# Residue replacements in a minibinder against Zonadhesin-like

The target is Zonadhesin-like from *Petromyzon marinus*.

Target sequence: MGWEQWNGPTNTENTGPDDDFSRPGFGNYLLLDSEYNNPGTALLLESPALRSSGCLVLSFHYFLYGSAETMAINVYINKAVNGQPVWTVQGNQGEQWILARVMFPESGNVQFAIEGVRGETPESDIAVDSVCISVCEPSGKYEVVVVAVFI

Starting binder sequence: GKARIYGYAEISVDEDLSPEEILELLKEQFPNYTITPEKEREENGRKVYTYFLKDKNGQKIELEVYVIPRENQ

Backbone model:
């Protein structure tokens, strides 16, 4: 099973959030549900290929809470499937939403990928919310906000 | 699992944009897609423009696009 759009508490006790970050009680988040994914399963959430004019930043909030030591979130830039992630976090980060920011400080084409890795025990739900790719130093009079509305 | 676009991109511009100008911006930002306009509507007094991104395999993503003034500087 893949990333699922979810709201409210997850099904597994002592892991996962009780609500989304962006609009508690009203919104949804993406969930790697430990109940429906085998230990060690890695799931990707990929951006479209984007053109940077000098600096782009991927931001997201994540919830990584539970007893599994091998649960992890990795971020890759530009199809580094056999390479190293440019940003990583592993294991329990507390019962809280945490902001991640991952910069691509260059011009040219870029693709970001967020990878969730199901840990070794069922206490390894992984959640992400508010995924955004933006210019690093916004300065214009307007922002063009592009929202993907289909799953 | 399968790759999916989730969330949004923020692009800075100096002027309000027409749907045609937005299309050209999107083509620049998403160079590996065929992009076509779909529709325009109003939501809470603000225009929302809808576009399809289509990759080489025919997979489609629907985008809703807003142009929002930044706070006064």
């Amino acid at each position: 099973m893949g990333w699922e759009q979810w709201n409210g508490p997850t099904n597994t006790e002592n892991t996962g959030p009780d609500d989304d970050f962006s609009r508690p009680g009203f919104g949804n988040y993406l969930l790697l549900d430990s109940e429906y994914n085998n230990p060690g399963t890695a799931l990707l959430l990929e951006s479209p290929a984007l053109r940077s004019s000098g600096c782009l930043v991927l931001s997201f909030h994540y919830f990584l809470y539970g007893s599994a030591e091998t649960m992890a979130i990795n971020v890759y830039i530009n199809k580094a499937v056999n390479g190293q992630p440019v940003w990583t976090v592993q294991g329990n980060q507390g019962e809280q939403w945490i902001l991640a920011r991952v910069m691509f400080p260059e011009s040219g084409n870029v693709q970001f990928a967020i990878e969730g890795v199901r840990g070794e025990t069922p206490e390894s739900d992984i959640a992400v919310d508010s995924v955004c790719i933006s210019v690093c130093e916004p300065s214009g009079k307007y922002e063009v906000v592009v929202v993907a509305v289909f799953i | 699992g399968k790759a999916r676009i989730y969330g949004y991109a923020e692009i800075s511009v100096d002027e309000d944009l027409s749907p045609e100008e937005i299309l050209e911006l999107l083509k620049e930002q998403f160079p590996n897609y065929t992009i076509t306009p779909e529709k325009e509507r109003e939501e809470n007094g603000r225009k929302v423009y809808t576009y399809f991104l289509k990759d080489k395999n025919g997979q489609k993503i629907e985008l809703e696009v807003y142009v929002i003034p930044r706070e006064n500087q």

All structures and binding outcomes here are computational predictions, not experimental measurements.

## 1. A to V at position 9

Predicted affinity after replacing A with V at binder position 9 stands far above that of the starting design. Both residues hydrogen-bond from the backbone of the first strand to that of target V146, but valine also packs against target L50. Its branched, nonpolar side chain suits a strand and plausibly fills space that alanine leaves empty.

Elsewhere, binder I5, Y6 and S12 gain contacts with target L30, V147 and S139, respectively, while binder E62 loses its backbone bond to target V149. This variant becomes the reference, the best design so far, on which the next trial builds.

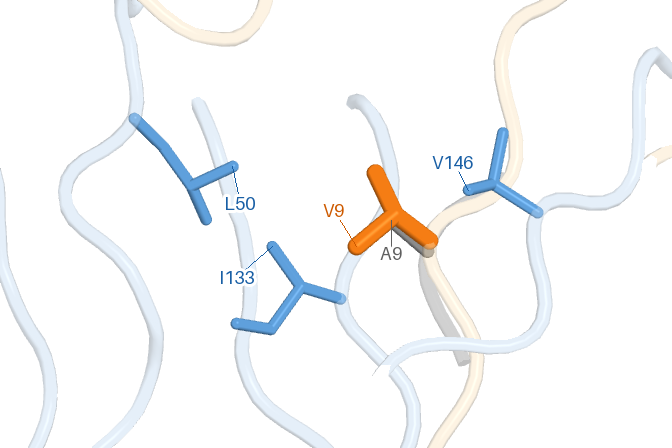
A to V at binder position 9, with the old side chain gray, the new one orange, and target L50, I133 and V146 blue. Dashes in these pictures mark polar contacts in a single prediction; the text follows the consensus of the predictions, so the two can differ.

## 2. E to K at position 10

By prediction, E to K at position 10 is a gain for binding. In the first strand, glutamate lies near the like-charged target E143. Lysine packs against that residue while keeping the contact with target C132 and the backbone bond to I133. Relief of repulsion probably outweighs the accompanying losses, which include the hydrogen bond from binder S12 and the salt bridge from binder R70 to target E143. The reference now carries V9 and K10.

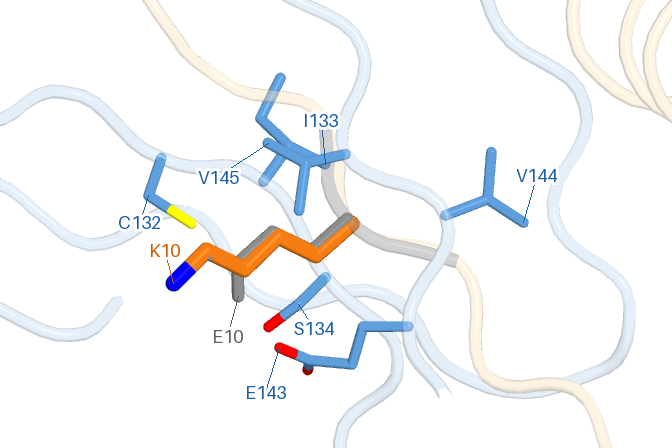
E to K at position 10, with target C132, I133, S134 and E143 to V145.

## 3. E to D at position 62

With E to D at position 62, the binder is expected to associate about as readily as the reference. Either acid in the fourth strand only grazes target V147, so shortening the side chain probably sacrifices little. Binder R4 gains a hydrogen bond to target Q5 without evident benefit, and the reference stands.

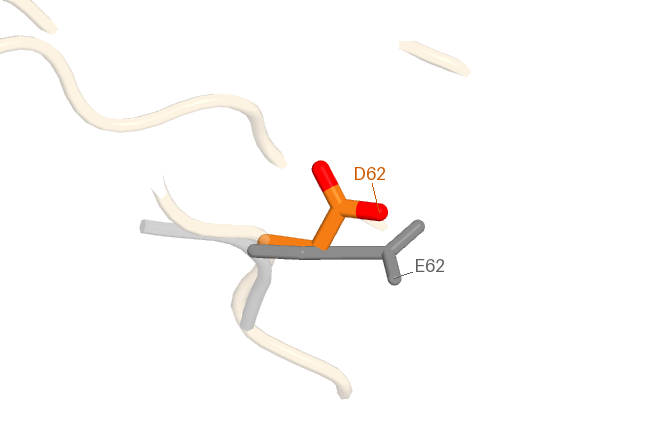
E to D at position 62, with no target residue close enough to draw.

## 4. V to Y at position 13

Modelled binding under V to Y at position 13 is severely impaired. Valine, in the first strand, nestles against target Y142 and V144. Tyrosine keeps the backbone bonds to target K141 and Y142 but loses this packing, suggesting that its ring is too large for the site. New contacts made by binder K10 and R70 do not compensate, and V13 stays.

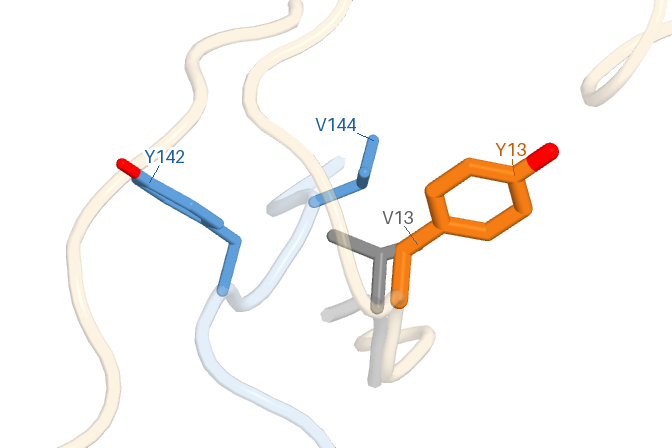
V to Y at position 13, beside target Y142 and V144.

## 5. E to H at position 62

The variant with E to H at position 62 roughly keeps its predicted affinity. Glutamate brushes target V147, and histidine makes similarly marginal contact with V147 and V149. Together with the aspartate result, this suggests that the side chain contributes little. The reference is unchanged.

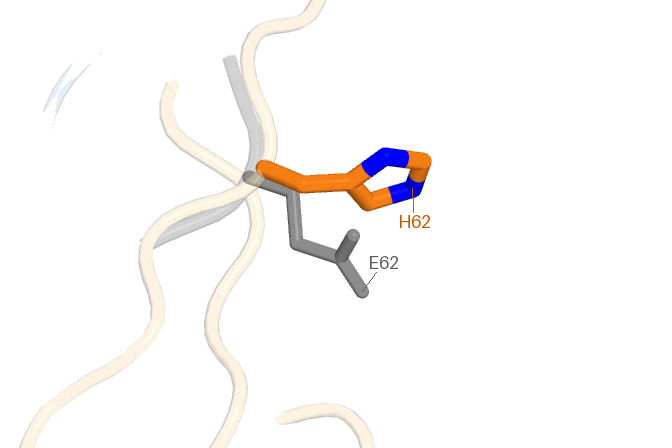
E to H at position 62, with no target residue within drawing range.

## 6. R to W at position 70

Compared with the reference, R to W at position 70 ranks about equally for computed binding. In this loop, tryptophan retains the packing against target P138, Y142 and E143 and the backbone bond to K141. It gives up arginine's contact with target S139 and hydrogen bond to the G140 backbone, apparently at little net cost. R70 is retained.

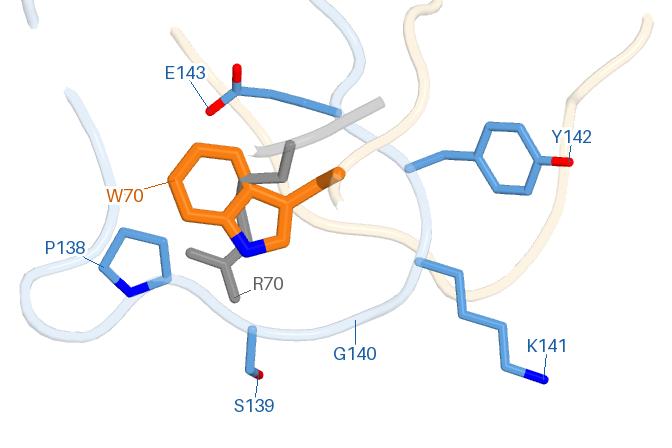
R to W at position 70, alongside target residues P138 through E143.

## 7. F to W at position 30

Predicted affinity after F to W at position 30 falls below that of the reference. The loop phenylalanine rests against a nonpolar patch of target P48, L50 and V146, whereas tryptophan loses P48. The larger ring probably fits less well, even though binder L26 and E64 gain packing against target V146 and V147, respectively. The replacement is dropped.

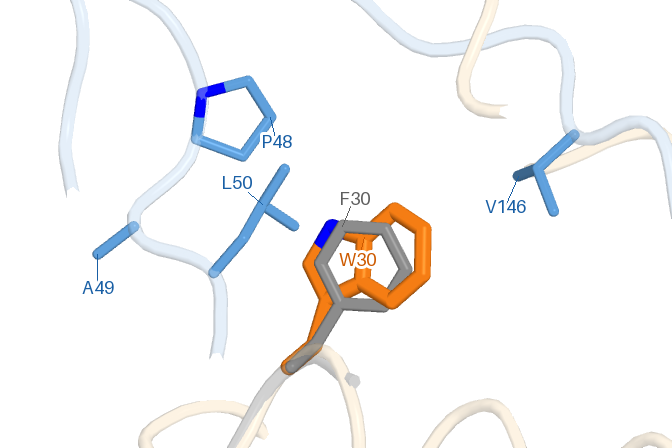
F to W at position 30, with target P48, A49, L50 and V146.

## 8. Q to E at position 29

As modelled, Q to E at position 29 is of little consequence for binding. This helix residue keeps its backbone-to-backbone bond with target R51 but loses glutamine's additional hydrogen bond to the same backbone. That bond may be dispensable, or offset by a new one between binder R70 and target P138. The reference keeps Q29.

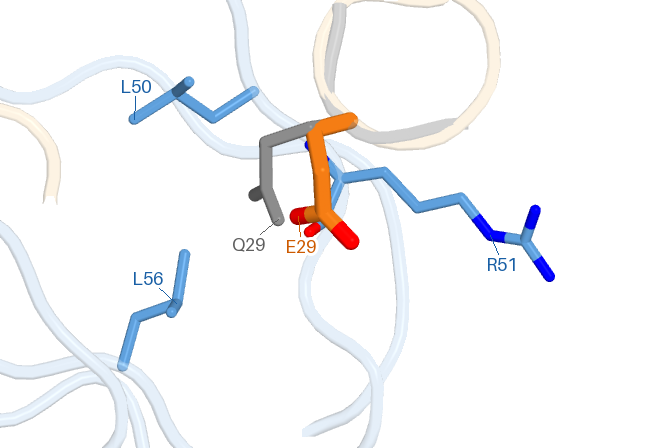
Q to E at position 29, near target L50, R51 and L56.

## 9. D to E at position 16

The binder carrying D to E at position 16 is predicted to associate about as readily as the reference. Both acids lean from a loop against target Y142, and the longer one reaches no new partner. D16 remains.

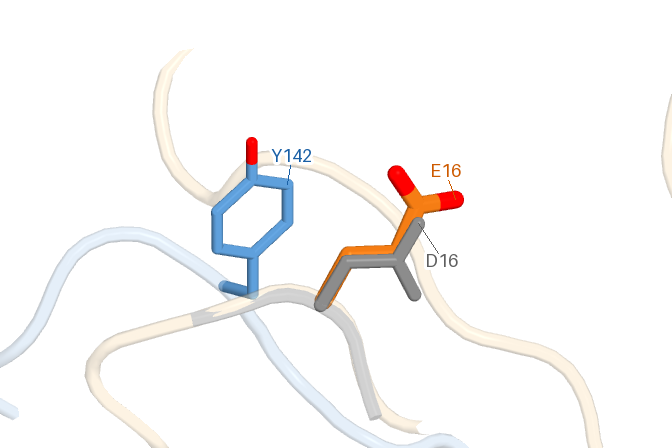
D to E at position 16, next to target Y142.

## 10. V to F at position 13

Computed binding under V to F at position 13 is greatly weakened. Phenylalanine preserves the backbone bonds and the contact with target V144, but no longer packs against Y142. Binder K10 and Y66 also lose their packing with target E143 and V145, respectively, although binder R70 gains some with target K141. Since both aromatic replacements fare badly, bulk or the loss of valine's branched shape is a likelier cause than tyrosine's hydroxyl. V13 is kept.

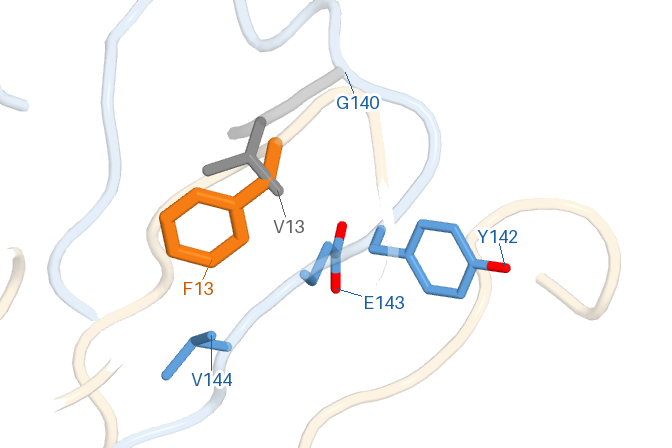
V to F at position 13, with target G140, Y142, E143 and V144.

## 11. K to G at position 10

The variant with K to G at position 10 loses much predicted affinity. The backbone bond to target I133 survives, but packing against C132 and E143 disappears, and binder R70 loses contact with target S139 and E143. Avoiding a negative charge therefore seems insufficient: the position probably needs a side chain, and flexible glycine may also loosen the strand. K10 stays.

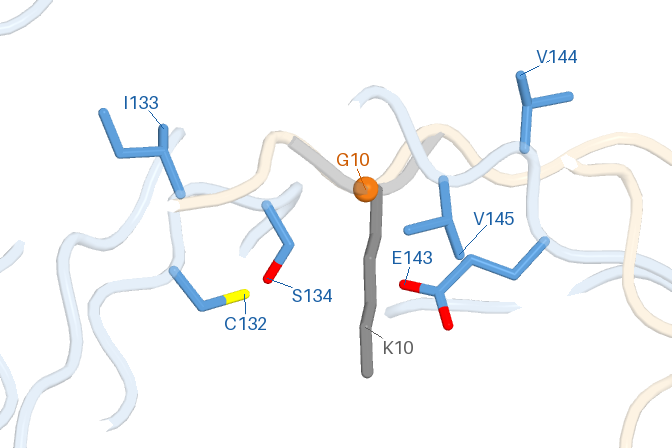
K to G at position 10, with target C132, I133, S134 and E143 to V145.

## 12. Y to L at position 33

Set against the reference, Y to L at position 33 ranks lower for predicted binding. The loop tyrosine packs against target A49 and hydrogen-bonds to its backbone, while leucine merely skims target P48. The shorter side chain, lacking a hydroxyl, probably cannot fill either role. Binder R70 gains a hydrogen bond to target P138, but this does not make up the loss, and Y33 is retained.

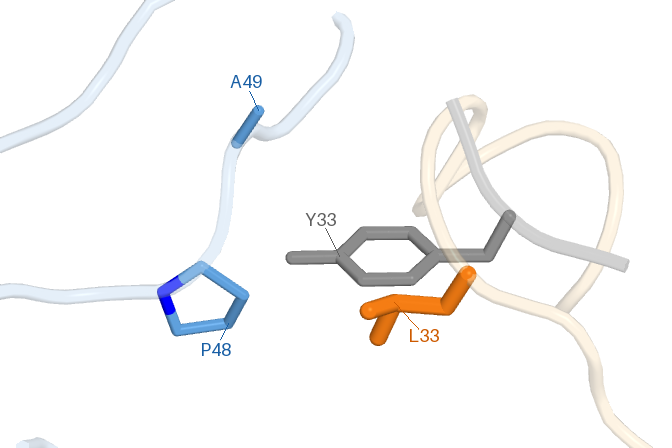
Y to L at position 33, beside target P48 and A49.

## 13. P to L at position 69

Modelled affinity after P to L at position 69 stands roughly level with that of the reference. Proline, in the fourth strand, contacts target Y142, and leucine reaches K141 as well. The added contact brings no evident advantage, so the reference stands.

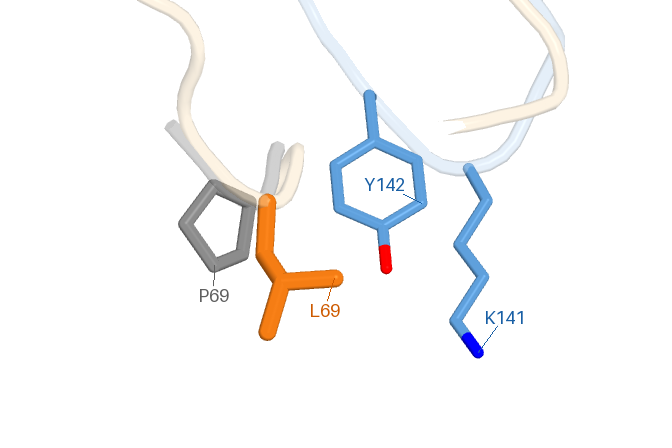
P to L at position 69, with target K141 and Y142.

## 14. R to S at position 70

In the predictions, R to S at position 70 makes little difference to binding. Serine keeps the hydrogen bonds to target G140 and K141 and packs against K141 and Y142, but gives up P138, S139 and E143. Binder K10 and P69 also lose packing with target E143 and Y142, respectively. The contacts do not explain why these losses cost so little, though all three residues tried here share the backbone bond to target K141. R70 remains.

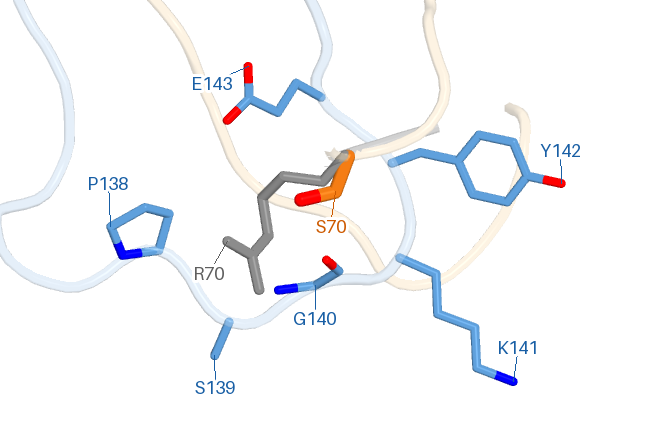
R to S at position 70, alongside target residues P138 through E143.

## 15. E to Q at position 28

With E to Q at position 28, the binder is expected to associate about as readily as the reference. Either helix residue scarcely reaches target R51, so removing the charge probably forfeits little attraction. Binder P69 loses contact with target Y142 without apparent penalty, and the replacement is not carried forward.

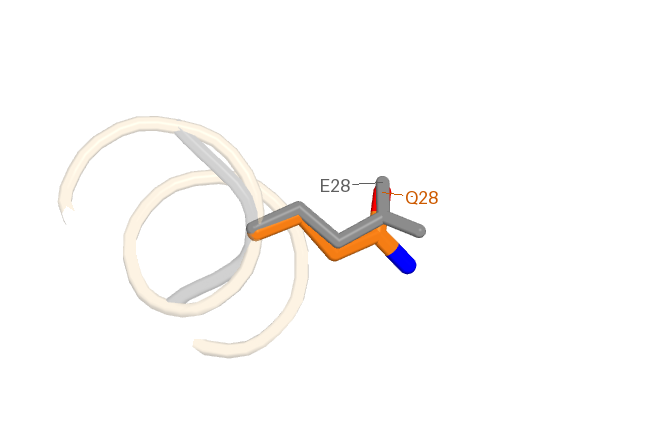
E to Q at position 28, with no target residue near enough to show.

## 16. G to L at position 7

Predicted binding under G to L at position 7 is improved. Glycine, in the first strand, offers only a backbone bond to target A148. Leucine keeps it and adds packing against target S47 and V131. Binder L53 and I61 also gain contact with target P48, and binder L26 with target V146. Leucine plausibly fills a gap and steadies the strand, and this variant becomes the reference.

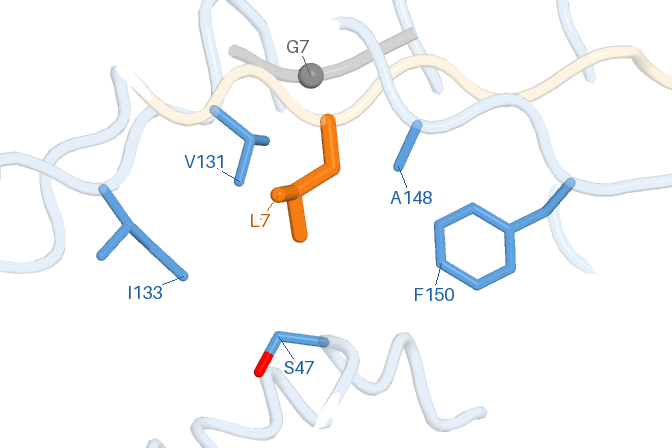
G to L at position 7, with target S47, V131, I133, A148 and F150.

## The resulting design and what the target favors

The best design overall combines A to V at position 9, E to K at position 10 and G to L at position 7, and is predicted to bind far better than the start.

Final binder sequence: GKARIYLYVKISVDEDLSPEEILELLKEQFPNYTITPEKEREENGRKVYTYFLKDKNGQKIELEVYVIPRENQ

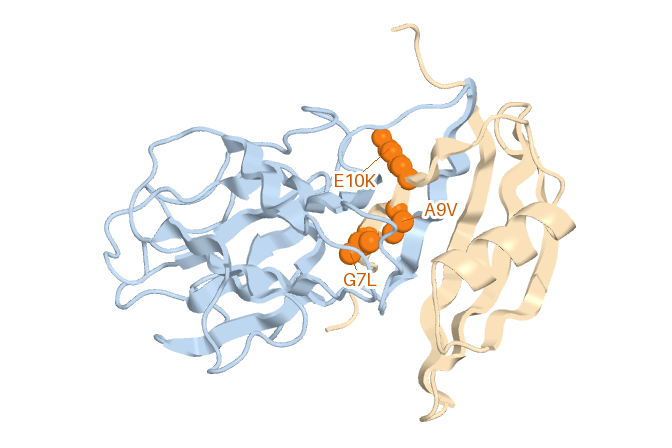
The whole final complex, with the target pale blue, the binder pale orange, and side chains that differ from the start as orange spheres.

The predictions favor a binder whose first and fourth strands pair by backbone hydrogen bonds with target residues K141 to F150, the first also bonding to target V131 and I133. All the gains arise on that first strand. Binder position 7 favors a nonpolar side chain such as leucine against target S47 and V131, and position 9 favors valine against target L50. Position 10 favors lysine beside target C132 and E143, and position 13 a compact, branched valine against target Y142 and V144. Outside the strands, binder F30 suits the target's P48, L50 and V146 patch, while binder Y33 supplies both packing and a hydrogen bond at target A49.

The predictions disfavor aromatic rings at binder position 13, glycine or glutamate at 10, tryptophan at 30 and leucine at 33. Binder positions 16, 28, 29, 62, 69 and 70 tolerate the replacements tried, but show no clear predicted gain from them.